The target is a hemerythrin-like domain-containing protein from an unclassified member of the Spirochaetota; the sequence may be one domain of it. Proteins of this family are typically bundles of helices, and many bind iron or oxygen.

Target sequence: MPFVEWKDELSVGVQSIDAQHKNLLGIINELHDAMQHGKGKDALFSVFEKMSQYADEHFTYEEKILTDHNYPLLAGQKAQHEEFTRKAEEFKEGFDSGRALISVSVLDFLRDWWVSHIAQSDKKYASFLEGKDVK

The site lies on helices. Much of it is acidic, with Asp56, Glu57, Glu63, Asp68 and Glu89 all at or near the surface the binder covers. Between the acids sit aromatic residues (Tyr54, His58, Phe59, Tyr61) and a few neutral or basic ones, such as Gln20, Asn23, Thr60 and Lys64.

The binder is a nanobody, numbered sequentially along the chain shown rather than by an antibody scheme.

Starting binder: DVQLVESGGGLVQPGGSLRLSCAASGDTSGLNKMGWYRQAPGKQRELVATISSYGRIRYADSVKGRFTISRDNAKNTVYLQMNSLRPEDTAVYYCNAGGFGPDGELEHYWGQGTLVTVSS

Predicted starting complex, target first:
């Protein structure tokens, strides 16, 4: 069983966004698998950077769709995206300085944050976008 | 295919300014985010700044307050205004552009780079 599992209830009804959510959960599983196989810190950091870059591109994509359709709760969505970005930068600083390692607590944060964000915040825009021909 | 052409690099004294530009050409319809990375000799390439087509901006901490990224969507061109330059800003600056393909894979394009030298 993967560290984090896609479930159909996480779908927001937008094929492009669902694909990105699935890929992002897959990168979190890559990080978990690398840790379970005892990879060195450079390899773990490389996967973490991949996740961070993917997340930033995904937030940019999602916010553009919501901006284009005048989603009324966009400010809240942006605030959550900025909080994740700030936390990811905090982890990166700890890794770069040698004060912290990529650990089980980092993996738990990534899984819990993404599943909760999709299930709670992203699902709110799913009904708003319904019928607006967003693919 | 997307081609990125950087310009504006050069030699400048500490405290000086430079403005970099990067023009994208080719199939630019899928580009969402553009930005700048830099690589000093013997160092890994690092993010400097990014900007989306709708104005989402990120900066590296080391350049916040000194560099400003901007974008002209009609020209598919991104600019980096670099002020208060320091010797540690010496690097090759690379333009980057990217977006998602239809299956959610990241697609990235890179320019050939423009050299910025801050002599002191």
């Amino acid at each position: 069983m993967p560290f984090v599992e896609w479930k159909d209830e996480l779908s927001v009804g937008v094929q492009s966004i669902d694909a990105q959510h699935k890929n992002l959960l897959g990168i979190i599983n890559e990080l978990h698998d690398a840790m379970q196989h005892g990879k060195g810190k450079d390899a773990l950091f490389s996967v973490f950077e991949k996740m961070s870059q993917y997340a930033d591109e995904h937030f940019t994509y999602e916010e553009k769709i919501l901006t284009d359709h005048n989603y009324p709760l966009l400010a809240g969505q942006k605030a959550q995206h900025e909080e994740f970005t700030r936390k990811a930068e905090e982890f990166k600083e700890g890794f770069d300085s040698g004060r912290a390692l990529i650990s089980v607590s980092v993996l738990d944060f990534l899984r819990d944050w993404w599943v909760s964000h999709i299930a709670q915040s992203d699902k709110k825009y799913a009904s708003f976008l319904e019928g607006k021909d967003v693919k | 295919d997307v081609q990125l052409v950087e310009s504006g690099g050069g030699l400048v004294q500490p405290g000086g300014s430079l403005r970099l530009s990067c023009a994208a050409s080719g199939d630019t319809s899928g580009l969402n985010k553009m930005g700048w990375y830099r690589q000093a000799p013997g160092k890994q390439r690092e993010l400097v700044a990014t900007i989306s087509s709708y104005g989402r901006i990120r900066y590296a901490d080391s350049v916040k307050g000194r560099f400003t990224i901007s974008r002209d969507n009609a020209k598919n061109t991104v600019y980096l205004q670099m002020n208060s330059l320091r010797p540690e800003d010496t690097a090759v600056y690379y333009c980057n552009a990217g977006g998602f393909g239809p299956d959610g894979e990241l697609e990235h394009y890179w320019g050939q780079g423009t050299l910025v030298t801050v002599s002191s």

Both the complexes and the binding outcomes described here are computed from models; nothing has been measured. In the starting model, binder Lys33 (CDR1) and Arg56 and Arg58 (CDR2) pair with target acids, binder Tyr54 (CDR2) lies against Thr60, Glu63 and Lys64, and Phe100 (CDR3) sits among target aromatics. Each mutant below is compared with the working design, which changes only when a mutant is predicted to be better.

The first mutation is Gly104Asp, in CDR3. Gly104 has no side chain, but its backbone hydrogen-bonds to target Asn23 and Tyr54. Honestly, the Gly104Asp mutant looks like a large step backward in the predictions, and the starting binder remains the working design. The model gives no trustworthy placement for the mutant, so its contacts can't be read. A plausible reason is that a charged side chain doesn't fit where glycine lets the backbone come close.

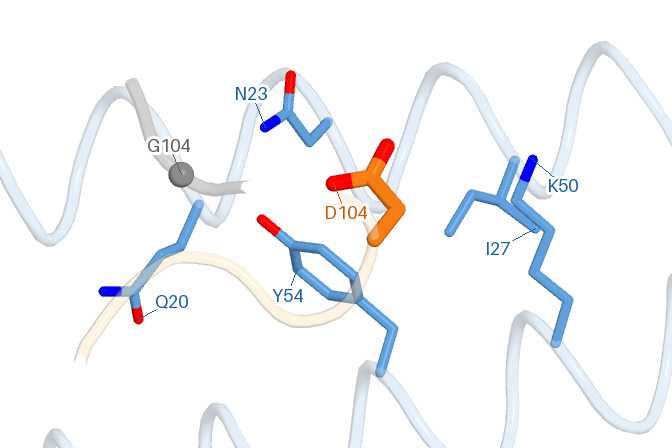
Gly104Asp laid onto the earlier design's pose, with the old side chain gray, the new one orange and target residues Gln20, Asn23, Ile27, Lys50 and Tyr54 blue. Only one of the repeated predictions is pictured each time, with dashes for its possible hydrogen bonds; the description keeps to bonds found in a majority of the models.

Next is Gly101Tyr, also in CDR3, at a position with no lasting contact to the target. The predicted affinity of this variant is higher than the working design's, so Gly101Tyr is carried forward. Tyr101 itself makes no lasting contact either. Elsewhere, binder Arg56 now packs against Phe59 and His108 reaches Glu57, while Lys33, Phe100 and Asp103 each lose a contact. These shifts don't clearly explain the gain.

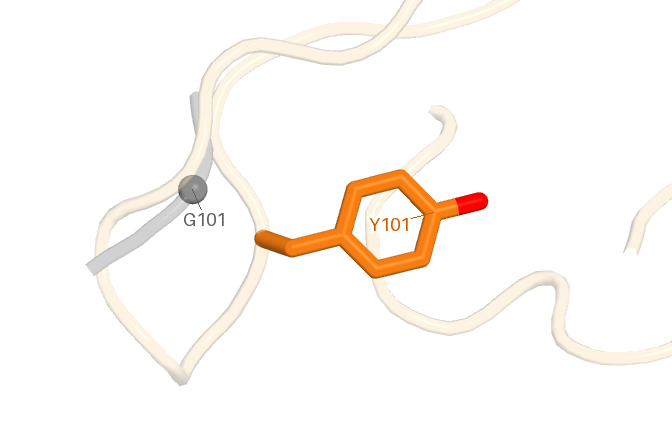
Gly101Tyr, with the old binder laid onto the new pose and no target residue close enough to be drawn.

Lys33Arg/Arg58His changes two basic residues. Lys33 forms salt bridges with target Asp56 and Glu57; Arg58 forms them with Asp56 and Glu89 and also packs on Thr85. The Lys33Arg/Arg58His form of the binder is predicted to grip the target much less tightly, and it is dropped. Arg33 keeps both salt bridges and adds packing on Thr60, whereas His58 is left with a hydrogen bond to Glu89 and packing. Histidine is often uncharged, so weaker charge pairing at 58 may contribute, but the two mutations can't be separated.

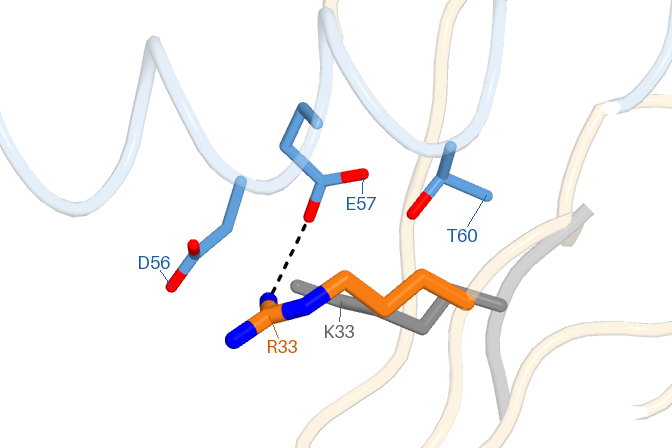
Lys33Arg beside target residues Asp56, Glu57 and Thr60.

Arg56Leu/Phe100Ser alters CDR2 and CDR3 together. Arg56 bridges to Asp56, Glu63 and Glu82, hydrogen-bonds to Thr85 and packs on Phe59; Phe100 packs on Gln20, Tyr54, Glu57 and Tyr61. The double mutant is predicted to bind less strongly, and the working design stays. The binder settles into a different modeled pose, with Leu56 against target Ser52 and Asp56 and Ser100 touching only Glu57. The mutant gives up both a positive charge and an aromatic ring, though which loss matters more is unknown.

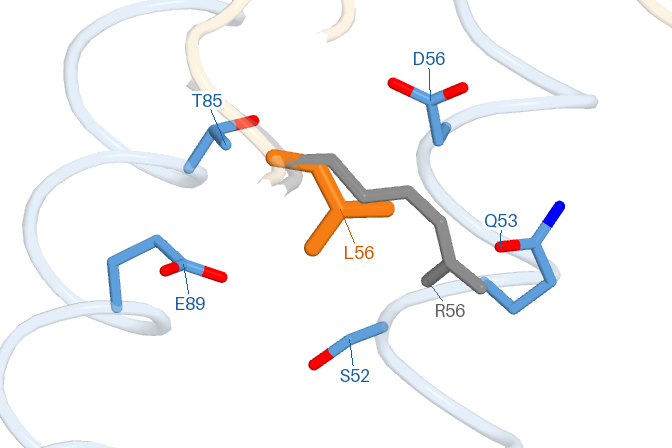
Arg56Leu, with the old binder laid onto the new pose, near target residues Ser52, Gln53, Asp56, Thr85 and Glu89.

Lys33Ser takes the CDR1 lysine, with its salt bridges to Asp56 and Glu57, and makes it a small neutral residue. If the binder is given Lys33Ser, the prediction is that it will bind the target worse, so the mutation isn't kept. Ser33 has a hydrogen bond to Glu57, but both salt bridges are gone, and so is the hydrogen bond His108 makes to Glu57. The lost charge pairing is a likely reason.

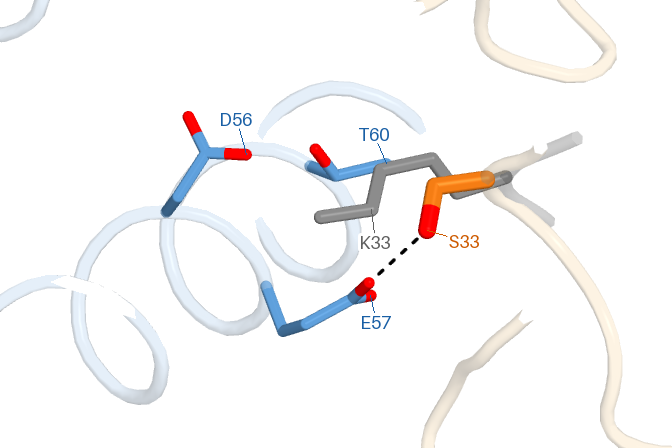
Lys33Ser beside target residues Asp56, Glu57 and Thr60.

Ser53Gln sits in CDR2, where Ser53 lies at the edge of the interface and only grazes Lys64. The mutation is predicted to be binding-neutral, and the working design keeps Ser53. Gln53 grazes Lys64 in the same way, so the longer polar side chain seems to find nothing new to hold.

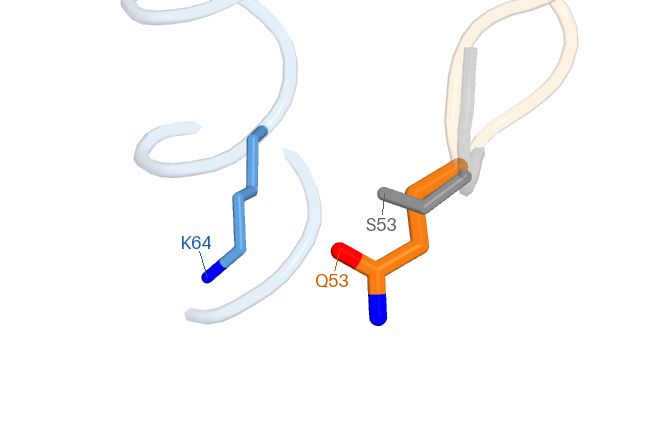
Ser53Gln beside target residue Lys64.

Ser53Tyr is at the same position, with the same glancing contact to start from. Honestly, the Ser53Tyr mutant looks like an improvement in the predictions, and it becomes the working design. Tyr53 packs on Lys64, and nearby Asn32 trades its own packing on Lys64 for packing on Thr60 and a hydrogen bond to that residue's backbone. The broad aromatic ring probably covers the lysine side chain in a way glutamine doesn't.

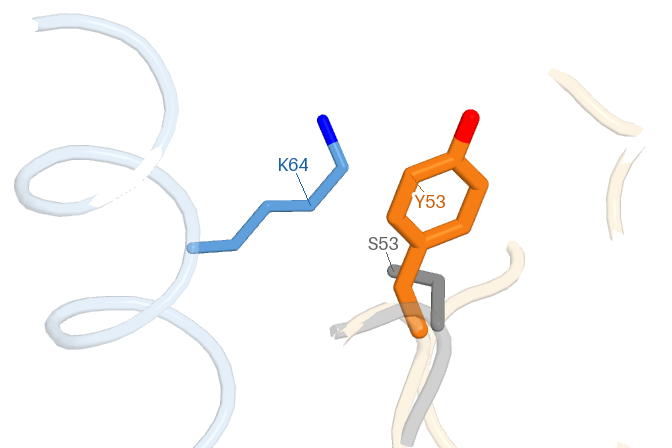
Ser53Tyr beside target residue Lys64.

Tyr54Asp/Phe100Ile replaces two aromatics. Binder Tyr54 packs on Lys64, Thr67 and Asp68 and hydrogen-bonds to Asp68; Phe100 packs on Gln20, Glu57 and the target's own Tyr54 and Tyr61. The variant's predicted affinity is far lower than the working design's, and it goes no further. No reliable pose comes out of the model. An acid placed near Asp68 would be expected to repel it, but the loss can't be divided between the two mutations.

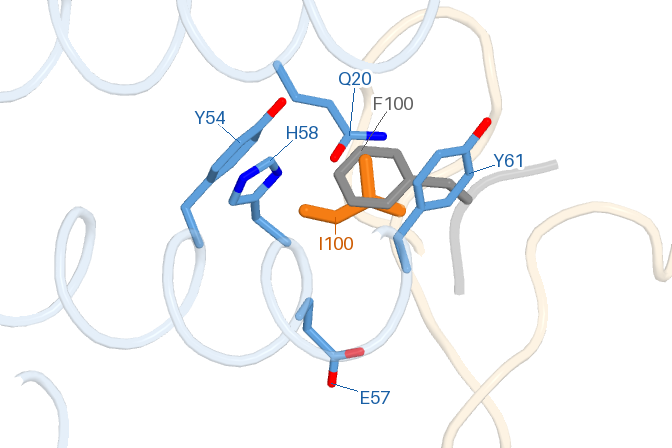
Phe100Ile beside target residues Gln20, Tyr54, Glu57, His58 and Tyr61.

Tyr54Leu changes the same CDR2 tyrosine alone, with the same contacts to Lys64, Thr67 and Asp68. The Tyr54Leu form of the binder is predicted to grip the target much less tightly, and Tyr54 stays. Leu54 still packs on Thr67 and now on Glu63, but it loses Lys64 and Asp68, and binder Arg56 loses its salt bridge to Glu63. Leucine has neither the ring nor the hydroxyl, which probably accounts for part of the drop.

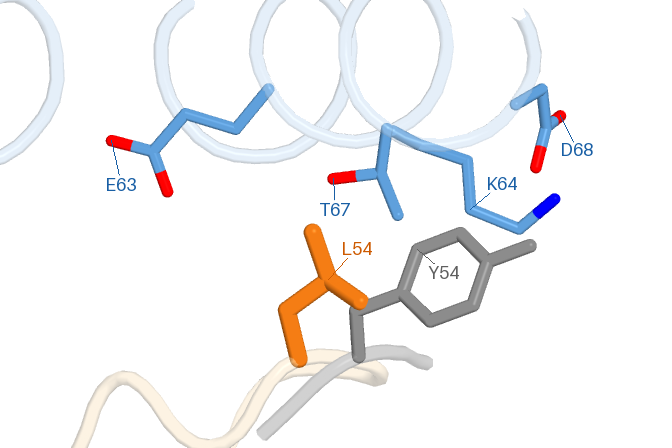
Tyr54Leu beside target residues Glu63, Lys64, Thr67 and Asp68.

Arg58Glu reverses the charge of a CDR2 residue that, in the working design, forms a salt bridge with Glu82. The Arg58Glu variant is predicted to bind far less strongly, so it is set aside. Glu58 holds no lasting contact, and Arg56 loses its own salt bridge to Glu82 and its packing on Phe59. Placing a negative charge among target acids is the likely problem.

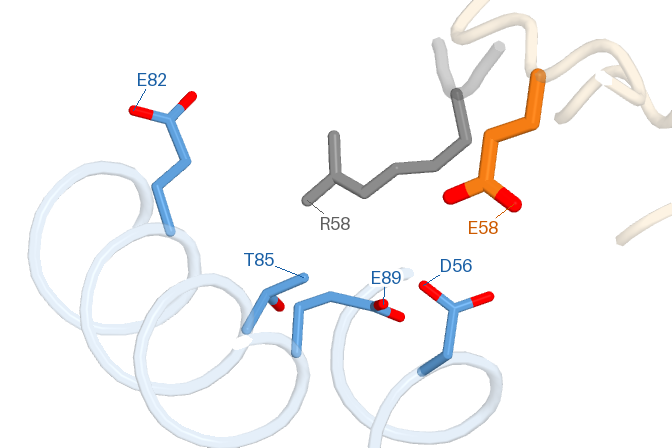
Arg58Glu beside target residues Asp56, Glu82, Thr85 and Glu89.

Arg58Ser removes that charge without reversing it, again starting from the salt bridge to Glu82. If the binder is given Arg58Ser, it is expected to bind the target worse, and the working design doesn't change. Ser58 makes no lasting contact, and the only gain is Ser52 packing on Thr60. Serine has no charge with which to replace the salt bridge, and that probably costs binding.

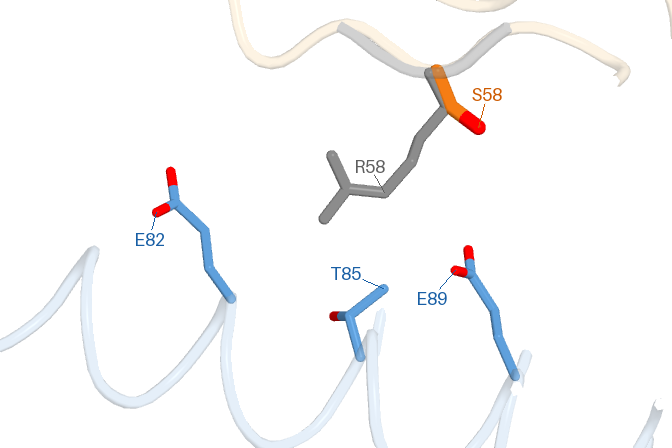
Arg58Ser beside target residues Glu82, Thr85 and Glu89.

Arg56Tyr changes the CDR2 arginine that bridges to Asp56, Glu63 and Glu82, packs on Phe59 and hydrogen-bonds to Thr85. The mutation is predicted to be a large loss for binding, and Arg56 is retained. The mutant has no dependable modeled pose. Tyrosine could stack or hydrogen-bond, but it has no positive charge to offer three acids, which is a reasonable explanation.

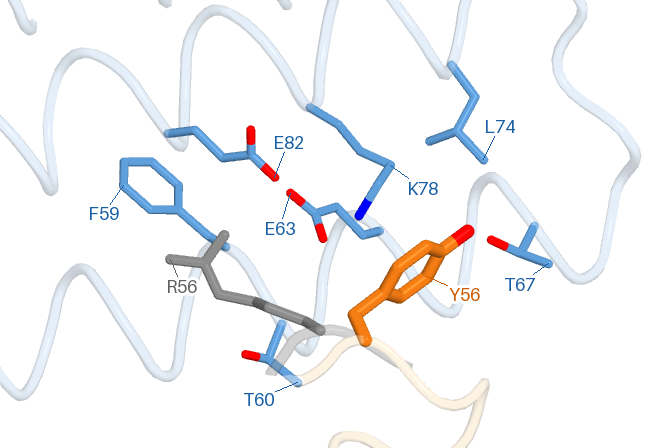
Arg56Tyr beside target residues Phe59, Thr60, Glu63, Thr67, Leu74, Lys78 and Glu82.

Lys33Ser/Gly98Thr brings back the serine in CDR1 and adds a threonine in CDR3. Lys33 bridges to Asp56 and Glu57, while Gly98 has no lasting contact. Honestly, this double mutant looks like an improvement in the predictions, and both mutations enter the working design. Ser33 and Thr98 each hydrogen-bond to Glu57, Thr98 also packs on it, and the Asn32 side chain now bonds to Glu57 and to the backbone of Glu57 and Tyr61. This cluster of small polar groups may make up for the lost salt bridges. Lys33Ser alone is predicted to be worse, but in a design without Tyr53, and Gly98Thr is never tried alone, so the credit stays shared.

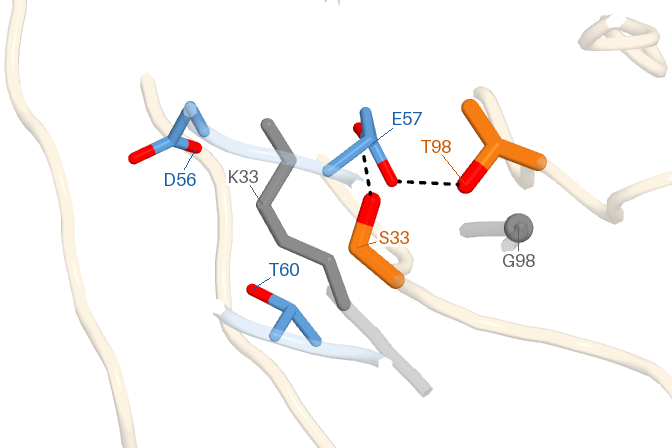
Lys33Ser/Gly98Thr beside target residues Asp56, Glu57 and Thr60.

Phe100Arg changes only the CDR3 phenylalanine, which packs on Gln20, Tyr54, Glu57, His58 and Tyr61 of the target. The predicted affinity of the variant is far lower than the working design's, so Phe100 stays. Arg100 touches only Gln20 and Tyr61, and no salt bridge to Glu57 appears. A charged, non-aromatic chain is probably a poor substitute in this largely aromatic pocket.

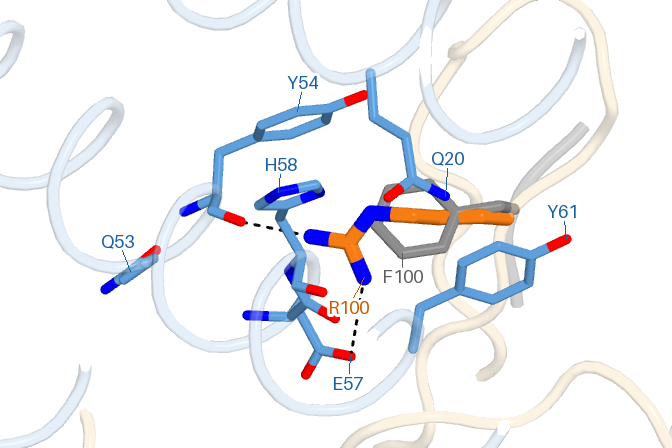
Phe100Arg beside target residues Gln20, Gln53, Tyr54, Glu57, His58 and Tyr61.

Asn32Asp is a change of almost no size in CDR1. The Asn32 side chain hydrogen-bonds to Glu57 and to the backbone of Glu57 and Tyr61, and packs on Thr60 and Tyr61. The Asn32Asp form of the binder is predicted to grip the target much less tightly, and asparagine is kept. Asp32 still packs on Thr60 and Tyr61 and bonds to the Tyr61 backbone, but it now faces Glu57 with a like charge. Repulsion is the likely reason.

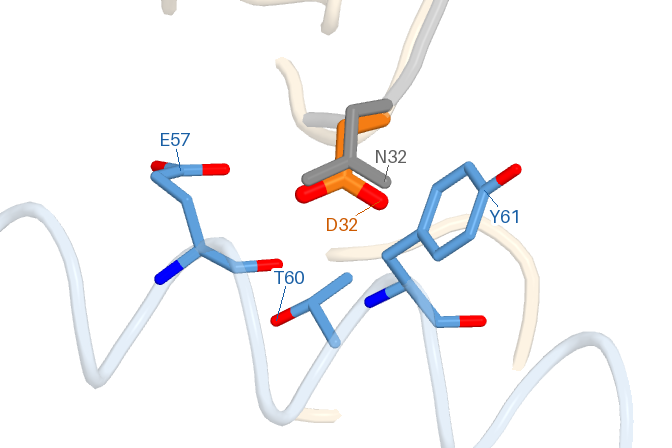
Asn32Asp beside target residues Glu57, Thr60 and Tyr61.

Arg58Trp/Phe100Leu pairs a CDR2 mutation with a CDR3 one. Arg58 now bridges to Asp56 and Glu89 and packs on Asp56; Phe100 has its full set of contacts with Gln20, Tyr54, Glu57, His58 and Tyr61. The double mutant is predicted to bind far less strongly, and it is dropped. The model doesn't settle on a pose it can support. Losing the charge at 58 and the ring at 100 could each hurt, and nothing here separates them.

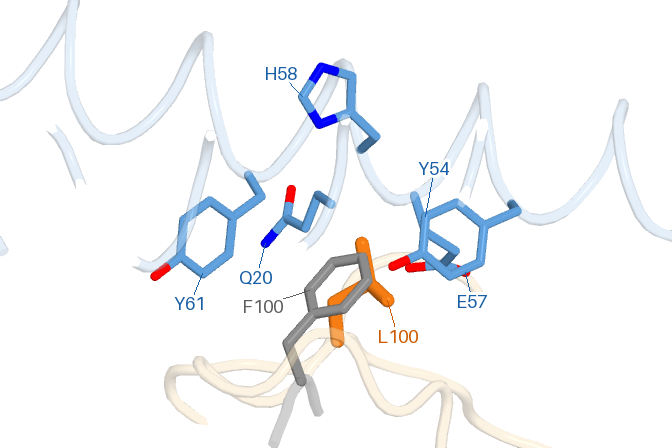
Phe100Leu beside target residues Gln20, Tyr54, Glu57, His58 and Tyr61.

Gly104Phe returns to the CDR3 glycine, whose backbone hydrogen-bonds to target Tyr54. If the binder is given Gly104Phe, the prediction is that it will bind the target much worse, so Gly104 remains. Phe104 packs on Ser16 and Ala19, and the backbone bonds to both Asn23 and Tyr54, while Leu106 loses its packing on Tyr54. These contacts don't explain so large a drop; crowding by the bulky side chain is only a possibility.

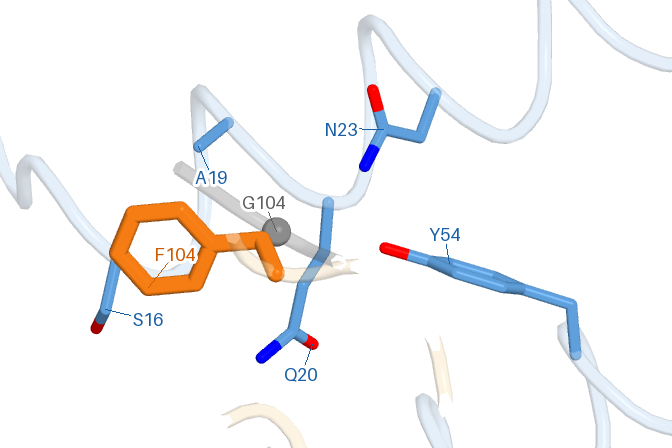
Gly104Phe beside target residues Ser16, Ala19, Gln20, Asn23 and Tyr54.

The best design overall carries Lys33Ser, Ser53Tyr, Gly98Thr and Gly101Tyr, and is predicted to bind far better than the starting binder.

Final binder: DVQLVESGGGLVQPGGSLRLSCAASGDTSGLNSMGWYRQAPGKQRELVATISYYGRIRYADSVKGRFTISRDNAKNTVYLQMNSLRPEDTAVYYCNATGFYPDGELEHYWGQGTLVTVSS

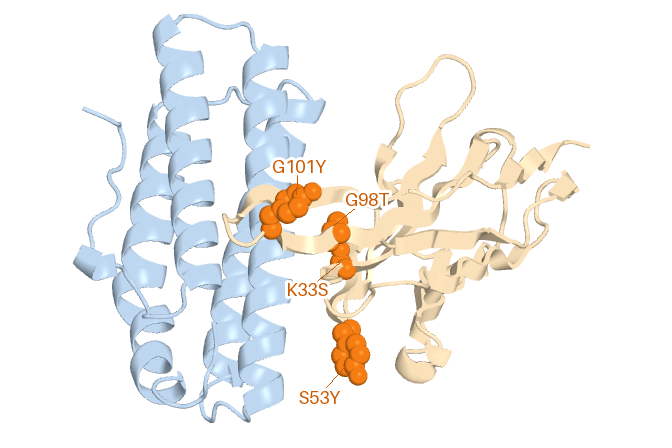
The whole final complex, with the target pale blue, the binder pale orange and the side chains that differ from the start shown as orange spheres.

What the predictions favor for this target is a binder that matches its acids without adding acids of its own. Positions 56 and 58 want arginine: it pairs with Asp56 and its acidic neighbors, and every replacement tried is predicted to be worse, though some came with a second mutation. Position 54 wants tyrosine, which combines packing on Lys64 and Thr67 with a hydrogen bond to Asp68. Position 100 wants phenylalanine among Tyr54, His58 and Tyr61; arginine is predicted to be much worse there on its own, and serine, isoleucine and leucine are predicted to be worse in company with other mutations. Around Glu57, neutral polar side chains are favored: asparagine at 32, and serine at 33 together with threonine at 98, a pairing whose parts aren't fully resolved. Tyrosine at 53 is favored for covering Lys64. Tyrosine at 101 also helps in the predictions, for reasons the contacts don't show. Glycine at 104 is best left alone, since both a charged and a bulky replacement are predicted to cost a great deal. Above all, avoid negative charge facing the target's acids, as at 32 and 58.